# Shaping a minibinder against a DUF4268 domain-containing protein

Our target is a DUF4268 domain-containing protein from an unclassified Boseongicola.

Target sequence: MDIDFDEAVATWLVADGQTLIAPQYPLRIGEDPAAKGPVKWPDILAVRPRDKHIFLCEVTWDKNWKKFGDKIADYREHLDNTRANLNHWLGIGDKEWEISVWYFVPEHPHVAKIRSMRPDDELGLCVTALETITPWNYTWGFRG

Starting binder sequence: SDEIIELAVKFLKMFGPENVPSAPRILVDAFEETGQKERIVKILEDFSKDFPKYYADFMDAVNYIRSQ

Folding the sequences together gives this model.
């Protein structure tokens, strides 16, 4: 089996039976939601309707810590536009919905560093170690 | 809730069942929470016809709901 970390994360996310995903979703961040403006490309858009939570998932082995904080800050900068666009195109993302960036990264040293990068109360930040979600960790028996 | 049902339907229509593998289970869970048997069976049957490759997945959910 060819292990793609994006596919492994997607499989793990849907295993709870409550999460909808859209891999490679063009996340619109333009001021006019009806127009096709600038987009961001989270690795996975995940939506958990039961608790109205939207996750902008990033799957990475990158060692450059500045890139992680910069990307989180960039999502925070465009958060209001992101909500408006998600509401326009998907009918979600108004203020009742929580939006978080969810990093899937190696446990060491990344997980601890990322947990300190949450910019404020408006954008959530979640982090999960890739080591806990891969097939060789045999936590995958939750699917179906 | 009706919001969960509508969103699952929207994701299936927009992205296809191959990209939304949790949607049948979410619809079954919505049936168990709301009791909307006829509505959710109709939704699942329509998708089974629209996506014949996934017929078994959708009809397994239908058969479960009908047995309740």
């Amino acid at each position: 089996m060819d292990i793609d970390f994006d596919e492994a994360v997607a499989t793990w996310l849907v295993a709870d039976g409550q999460t909808l995903i859209a891999p490679q979703y063009p996340l619109r961040i333009g001021e006019d939601p009806a127009a096709k403006g600038p987009v961001k490309w989270p690795d996975i858009l995940a939506v958990r309707p039961r608790d109205k939570h939207i996750f902008l998932c990033e799957v990475t082995w990158d060692k450059n810590w500045k890139k992680f904080g910069d990307k989180i800050a960039d999502y925070r900068e465009h958060l209001d536009n992101t909500r408006a666009n998600l509401n326009h195109w998907l009918g979600i993302g108004d203020k009742e919905w929580e939006i978080s960036v969810w990093y899937f990264v190696p446990e060491h040293p990344h997980v601890a560093k990322i947990r300190s990068m949450r910019p404020d109360d408006e954008l959530g930040l979640c982090v999960t170690a890739l080591e806990t979600i891969t097939p060789w960790n045999y936590t995958w028996g939750f699917r179906g | 809730s009706d919001e969960i049902i509508e969103l699952a339907v929207k994701f299936l229509k927009m992205f296809g069942p191959e990209n939304v593998p949790s949607a049948p289970r979410i619809l079954v869970d919505a049936f168990e929470e709301t009791g909307q048997k006829e509505r959710i069976v109709k939704i699942l049957e329509d998708f089974s016809k629209d996506f014949p490759k996934y017929y078994a997945d959708f009809m397994d959910a239908v058969n479960y709901i009908r047995s309740q």

Every structure and binding outcome here is a computed prediction, and none has been measured.

## 1. Proline in place of Phe11

The starting design is our reference, the one to beat. Phe11, in its first helix, rests against target Leu20, Ile21, Val47 and Leu90. Does proline in its place disrupt association?

Yes, predicted binding is far weaker, and the reference stays. The variant cannot be placed reliably on the target. Proline probably costs twice, removing a large hydrophobic side chain and straining the helix.

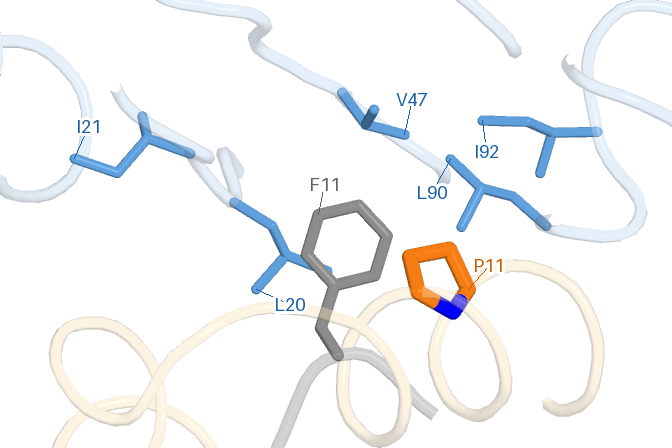
Proline (orange) in place of binder Phe11 (gray), with target Leu20, Ile21, Val47 and Leu90 in blue. In every panel, a dashed line is a polar contact in that particular model; only those that persist from model to model count as bonds in the text.

## 2. Isoleucine in place of Leu7

One turn away, binder Leu7 touches target Leu20, Pro49 and Ile92. A colleague expects isoleucine here to bind more poorly. Would you agree?

It is predicted to bind more strongly, and this variant becomes the reference. Ile7 keeps target Pro49 and Ile92 and trades Leu20 for Trp97, while binder Phe11 and Ser22 lose target Leu90 and Val14, respectively. Branching nearer the backbone may suit this hydrophobic patch.

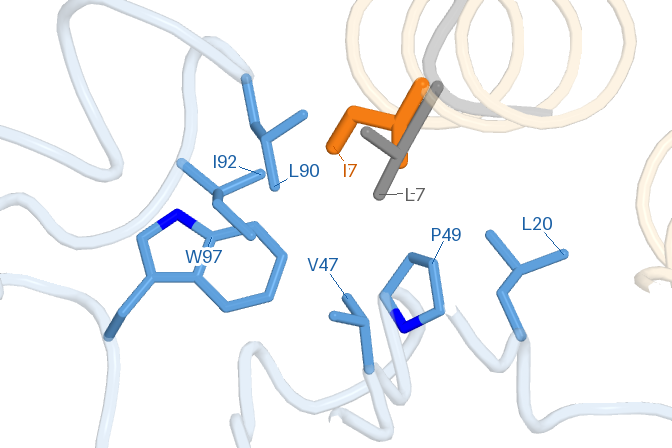
Isoleucine in place of binder Leu7, with target Leu20, Pro49, Ile92 and Trp97.

## 3. Asparagine in place of Asp60

Asp60, in the binder's fourth helix, has no lasting contact with the target. How would you tag asparagine in its place: better, worse or tie?

The prediction is a tie, so we keep the reference. Asn60 finds no consistent partner either, which suggests that the negative charge matters little in this design.

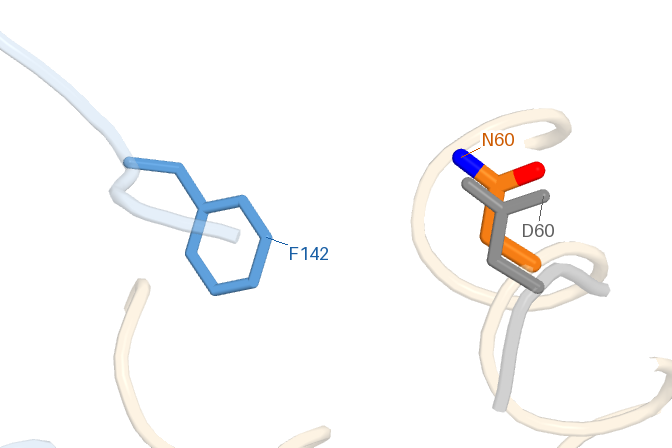
Asparagine in place of binder Asp60, with target Phe142.

## 4. Leucine in place of Phe15

Phe15, in the binder's first helix, lies against target Ala22 and Tyr25. Does leucine here make a stronger or a weaker binder?

A weaker one, as modelled, so Phe15 stays. Leu15 touches target Tyr25 and Leu90 but misses Ala22. Other contacts shift too: binder Phe11 gains target Leu90 and Ile92, while binder Met14, Asn19 and Pro21 lose partners. The aromatic ring probably fills this site better than the smaller leucine.

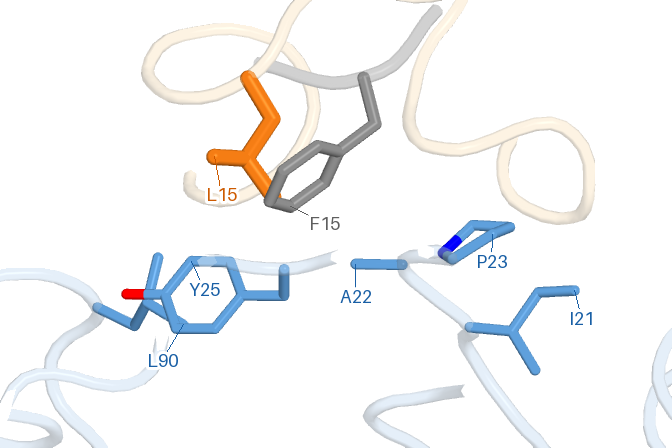
Leucine in place of binder Phe15, with target Ala22, Tyr25 and Leu90.

## 5. Asparagine in place of Arg25

In the binder's second helix, Arg25 leans on target Gly17. Which way does asparagine in its place shift affinity?

Upward, by prediction, and Asn25 joins Ile7 in the reference. It hydrogen-bonds to the backbone of target Gly17 and Arg143 and touches Phe142. Binder Val28 and Asp60 also reach Phe142, and binder Pro21 meets target Trp140. A short amide seems to suit the exposed backbone and may let the surfaces draw closer.

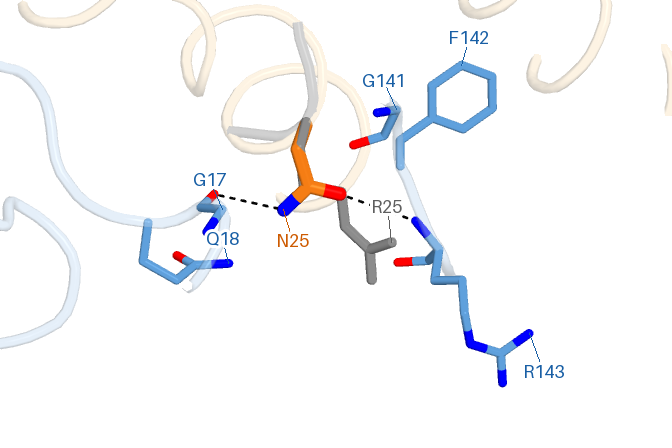
Asparagine in place of binder Arg25, with target Gly17, Phe142 and Arg143.

## 6. Phenylalanine in place of Lys10

Lys10, in the binder's first helix, runs alongside target Leu90. True or false: phenylalanine here changes binding very little?

False. Computed binding deteriorates sharply, and we keep Lys10. Phe10 still touches target Leu90, and binder Glu3, Ile7 and Ile26 gain contacts, but binder Met14 and Val28 lose target Leu90 and Phe142, respectively. Perhaps the rigid ring displaces its neighbours where a flexible lysine makes room.

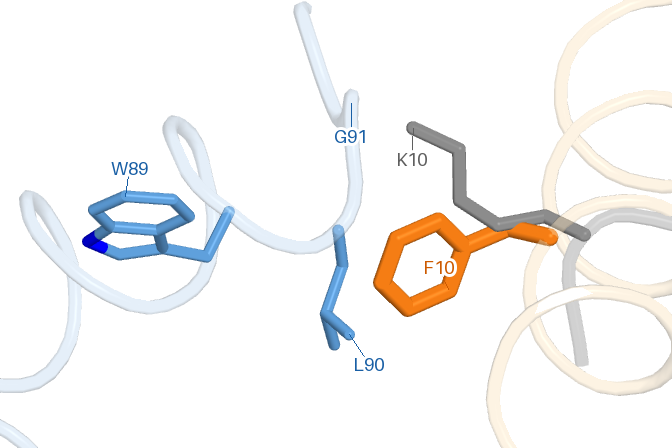
Phenylalanine in place of binder Lys10, with target Trp89, Leu90 and Gly91.

## 7. Methionine in place of Phe11

In the current reference, binder Phe11 sits among target Leu20, Ile21, Val47 and Leu90. Does methionine in its place disrupt association?

Yes, predicted association suffers badly, and the reference holds. No dependable bound arrangement emerges. Since methionine is hydrophobic and comfortable in a helix, we can infer that the site also needs the bulk and flat shape of a ring.

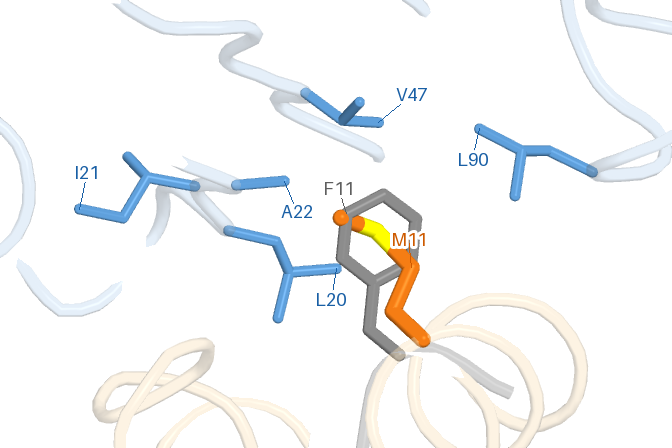
Methionine in place of binder Phe11, with target Leu20, Ile21, Val47 and Leu90.

## 8. Arginine in place of Ala61

Ala61, in the binder's fourth helix, touches target Phe142. My colleague thinks arginine here binds more poorly than the reference. What is your opinion?

The prediction sides with my colleague by a wide margin, so Ala61 stays. Arg61 holds no stable contact, binder Pro21 loses target Trp140, and binder Asn25 loses both target Phe142 and its hydrogen bond to Gly17. A long, charged side chain probably prevents the close approach that alanine allows.

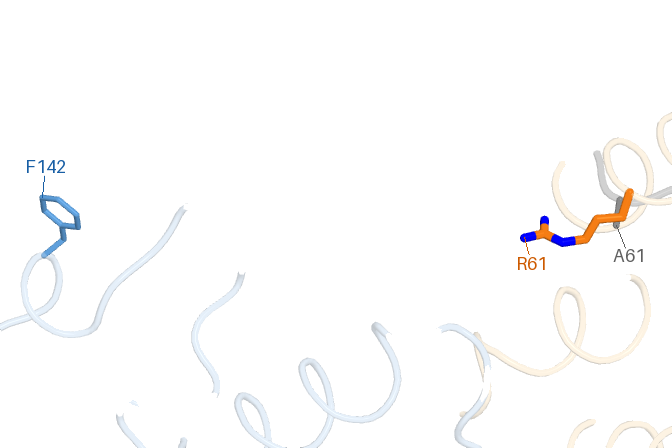
Arginine in place of binder Ala61, with target Phe142.

## 9. Leucine in place of Ala23

Ala23, in the binder's second helix, only grazes target Leu20. Is leucine here better, worse or a tie?

Worse, in predicted binding, and the reference is unchanged. Leu23 makes no persistent target contact, and binder Asp60 loses target Phe142. These small changes do not clearly explain the result.

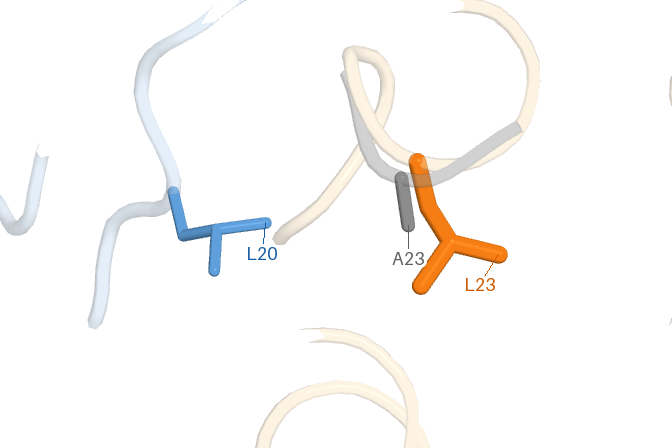
Leucine in place of binder Ala23, with target Leu20.

## 10. Tryptophan in place of Ile26

Ile26, also in the binder's second helix, nestles against target Gln18 and Leu20. Is the tryptophan variant a stronger or a weaker binder?

It is predicted to be far weaker, so we keep Ile26. The variant has no trustworthy placement whose contacts we could inspect, but the double ring is plausibly too large for this space.

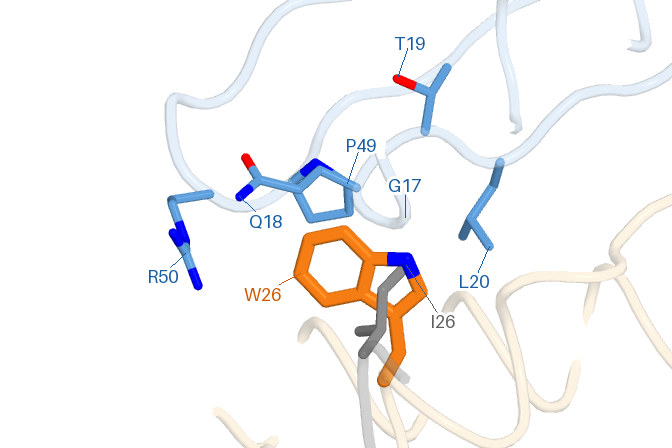
Tryptophan in place of binder Ile26, with target Gln18, Leu20 and Pro49.

## 11. Tryptophan in place of Glu3

Early in the binder's first helix, Glu3 forms a salt bridge with target Lys52. True or false: tryptophan here makes very little difference?

False. Modelled binding deteriorates, and Glu3 stays. Trp3 touches target Pro49, Lys52 and Trp97, but the salt bridge is gone. Binder Ile7 swaps target Trp97 for Leu20, and binder Asn25 loses its hydrogen bond to target Arg143. The new packing apparently fails to repay those losses.

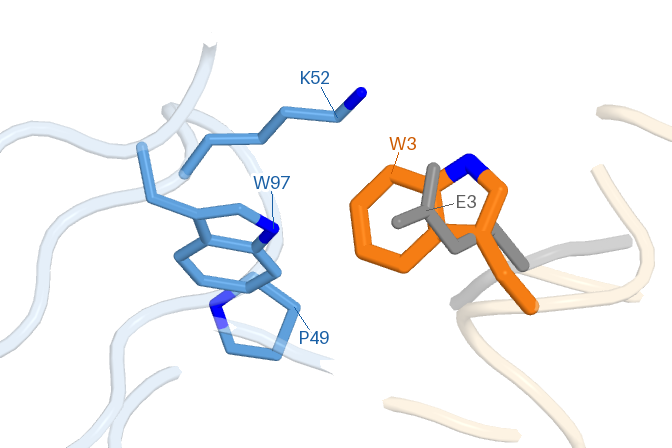
Tryptophan in place of binder Glu3, with target Pro49, Lys52 and Trp97.

## 12. Tyrosine in place of Glu32

Glu32, in the binder's second helix, just brushes target Arg143. In which direction does tyrosine move affinity?

Predicted affinity drops, and the replacement is set aside. Tyr32 finds no regular partner, and binder Pro21 loses target Trp140. Glutamate may offer a loose attraction to the positive arginine, though the evidence is thin.

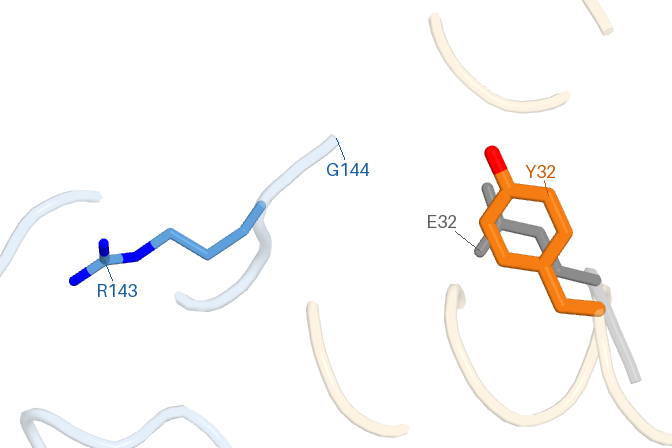
Tyrosine in place of binder Glu32, with target Arg143 and Gly144.

## 13. Arginine in place of Ile7

Binder Ile7 fits against target Pro49, Ile92 and Trp97. Does arginine in its place disrupt association?

Yes, severely, according to the prediction, so Ile7 remains. Arg7 keeps target Ile92 and Trp97 and hydrogen-bonds to the backbone of Gly91, but gives up Pro49. Binder Glu3, Ile4 and Lys10 lose target Lys52, Pro49 and Leu90, respectively. Fitting a long, charged residue into a hydrophobic patch seems to dislodge the first helix.

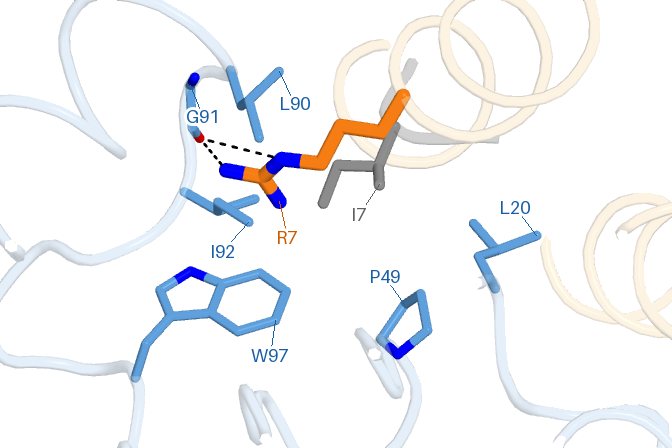
Arginine in place of binder Ile7, with target Pro49, Gly91, Ile92 and Trp97.

## 14. Phenylalanine in place of Ile26

Binder Ile26 contacts target Gln18 and Leu20. My colleague suspects that phenylalanine here weakens binding. Do you?

Computed binding is indeed far weaker, and the reference stands. As with tryptophan, no convincing complex emerges, which suggests that this interface has little room for a ring here.

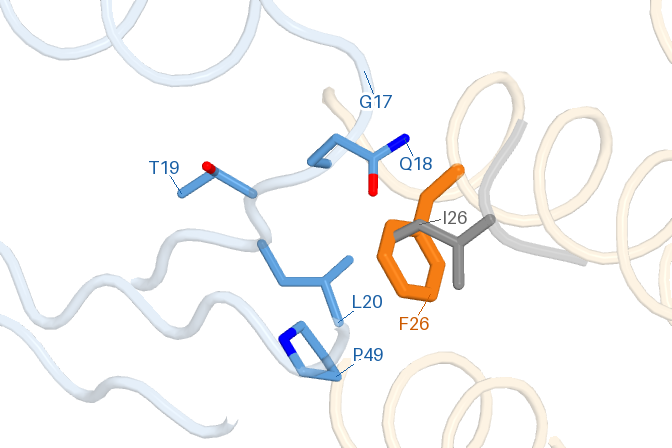
Phenylalanine in place of binder Ile26, with target Gly17, Gln18, Thr19 and Leu20.

## 15. Isoleucine in place of Pro24

Pro24 sits in the binder's second helix without any sustained target contact. Your tag for isoleucine here: better, worse or tie?

Far better, by prediction, and Ile24 joins Ile7 and Asn25 in the reference. It has no sustained contact either, but its neighbours rearrange. Binder Asn19 leaves target Pro23, touches Leu20 and hydrogen-bonds to the backbone of Ile21, while binder Ser22 gains a hydrogen bond to the backbone of target Gln18. Binder Val20 and Pro21 release target Leu20 and Val14, respectively.

Proline lacks the backbone hydrogen that helical bonding uses, so replacing it may let this helix settle and present its polar side chains better.

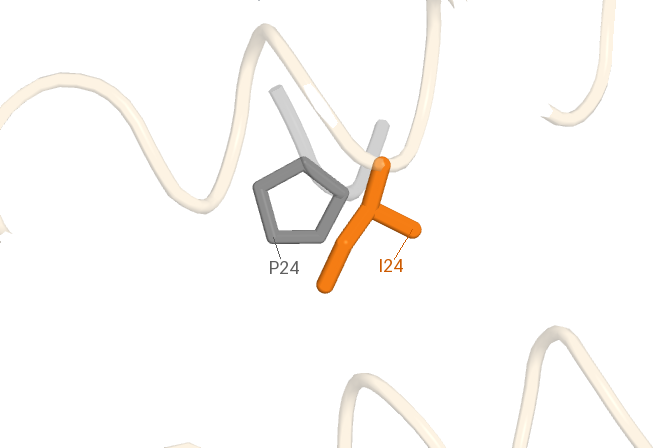
Isoleucine in place of binder Pro24, with no target residue near enough to draw.

## 16. Lysine in place of Glu3

In the new reference, binder Glu3 lies against target Ile92. Does lysine here give a stronger or a weaker binder?

Neither. Predicted binding is about on par, and the reference stays. Lys3 touches target Gly91 and hydrogen-bonds to its backbone. With the salt bridge to target Lys52 already absent, reversing the charge probably just exchanges one modest contact for another.

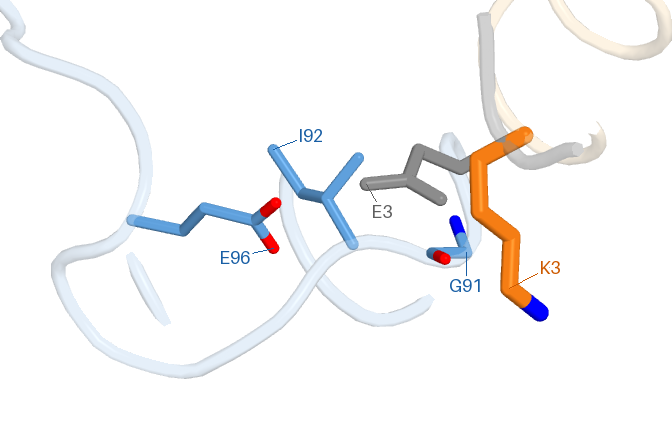
Lysine in place of binder Glu3, with target Gly91, Ile92 and Glu96.

## 17. Phenylalanine in place of Ile26, with Ile24 present

Binder Ile26 now touches target Leu20 and Pro49. True or false: in this setting, phenylalanine changes binding very little?

False. Modelled binding deteriorates, though less steeply than before, and we keep Ile26. Phe26 reaches target Gln18, Leu20 and Pro49, and binder Ser22 adds a hydrogen bond to the backbone of target Gly17. These gains do not explain the decline; the ring may still fit only with strain.

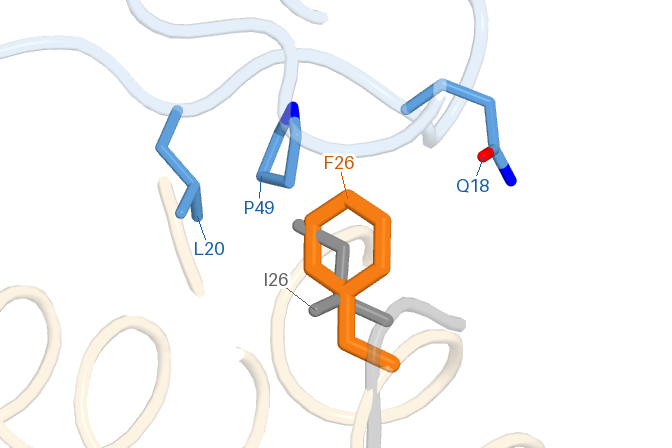
Phenylalanine in place of binder Ile26, with target Gln18, Leu20 and Pro49.

## 18. Tyrosine in place of Phe11

Binder Phe11 is now surrounded by target Leu20, Ile21, Val47 and Trp89. Which way does tyrosine shift affinity?

Steeply downward, as computed, so Phe11 stays. Tyr11 keeps target Leu20, Ile21 and Val47 but loses Trp89. Binder Lys10 and Ser22 lose their hydrogen bonds to target Trp89 and Gln18, respectively, although binder Asn25 and Ile26 gain some packing. The added hydroxyl is probably costly to bury in so hydrophobic a site.

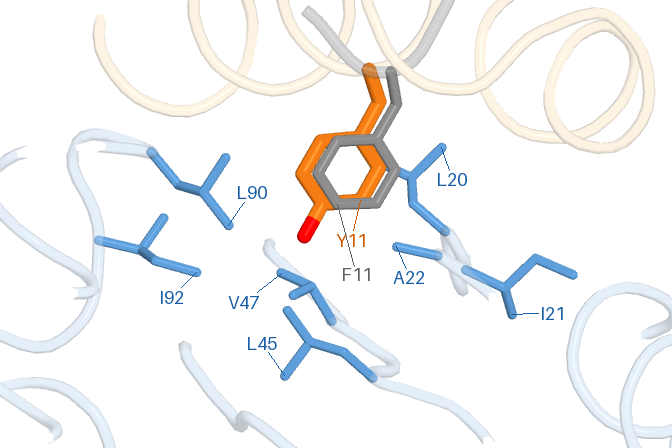
Tyrosine in place of binder Phe11, with target Leu20, Ile21, Leu45 and Val47.

## What this target wants from a binder

The best design carries isoleucine in place of Leu7, isoleucine in place of Pro24 and asparagine in place of Arg25. It is predicted to bind far better than the starting design, and its interface is modelled with confidence.

Final binder sequence: SDEIIEIAVKFLKMFGPENVPSAINILVDAFEETGQKERIVKILEDFSKDFPKYYADFMDAVNYIRSQ

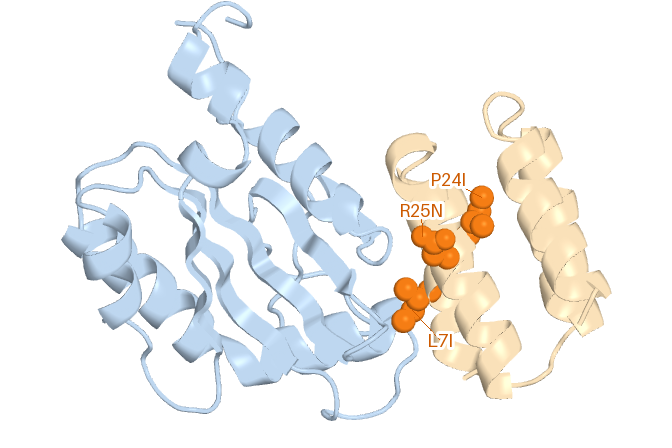
The final complex, with the target pale blue, the binder pale orange and the side chains that differ from the start as orange spheres.

The predictions favor a closely fitted hydrophobic face on the binder's first helix. At its centre, Phe11 meets target Leu20, Ile21, Val47 and Trp89, and proline, methionine and tyrosine all fall far short there. Isoleucine is preferred at position 7, against target Leu90 and Trp97, and phenylalanine at 15, against target Ala22 and Trp89. Binder Lys10 and Met14 also gather around that tryptophan, and binder Ile4 covers target Pro49.

On the second helix, they favor small polar side chains that can reach the target's backbone: binder Asn19, Ser22 and Asn25 hydrogen-bond along the stretch from target Gly17 to Ile21. Binder Ile26 supplies compact packing against target Leu20 and Pro49, and binder Asp29 forms a salt bridge with target Arg50. Isoleucine does far better than proline at position 24, probably by shaping the helix.

The predictions argue against arginine at binder positions 7 and 61, leucine at 23, and the aromatic replacements tried at 3, 10, 26 and 32, although position 3 accepts either charge in the final design. Extra bulk and extra contacts do not by themselves raise predicted affinity, which seems to depend more on side chains that fit while leaving their neighbours well placed.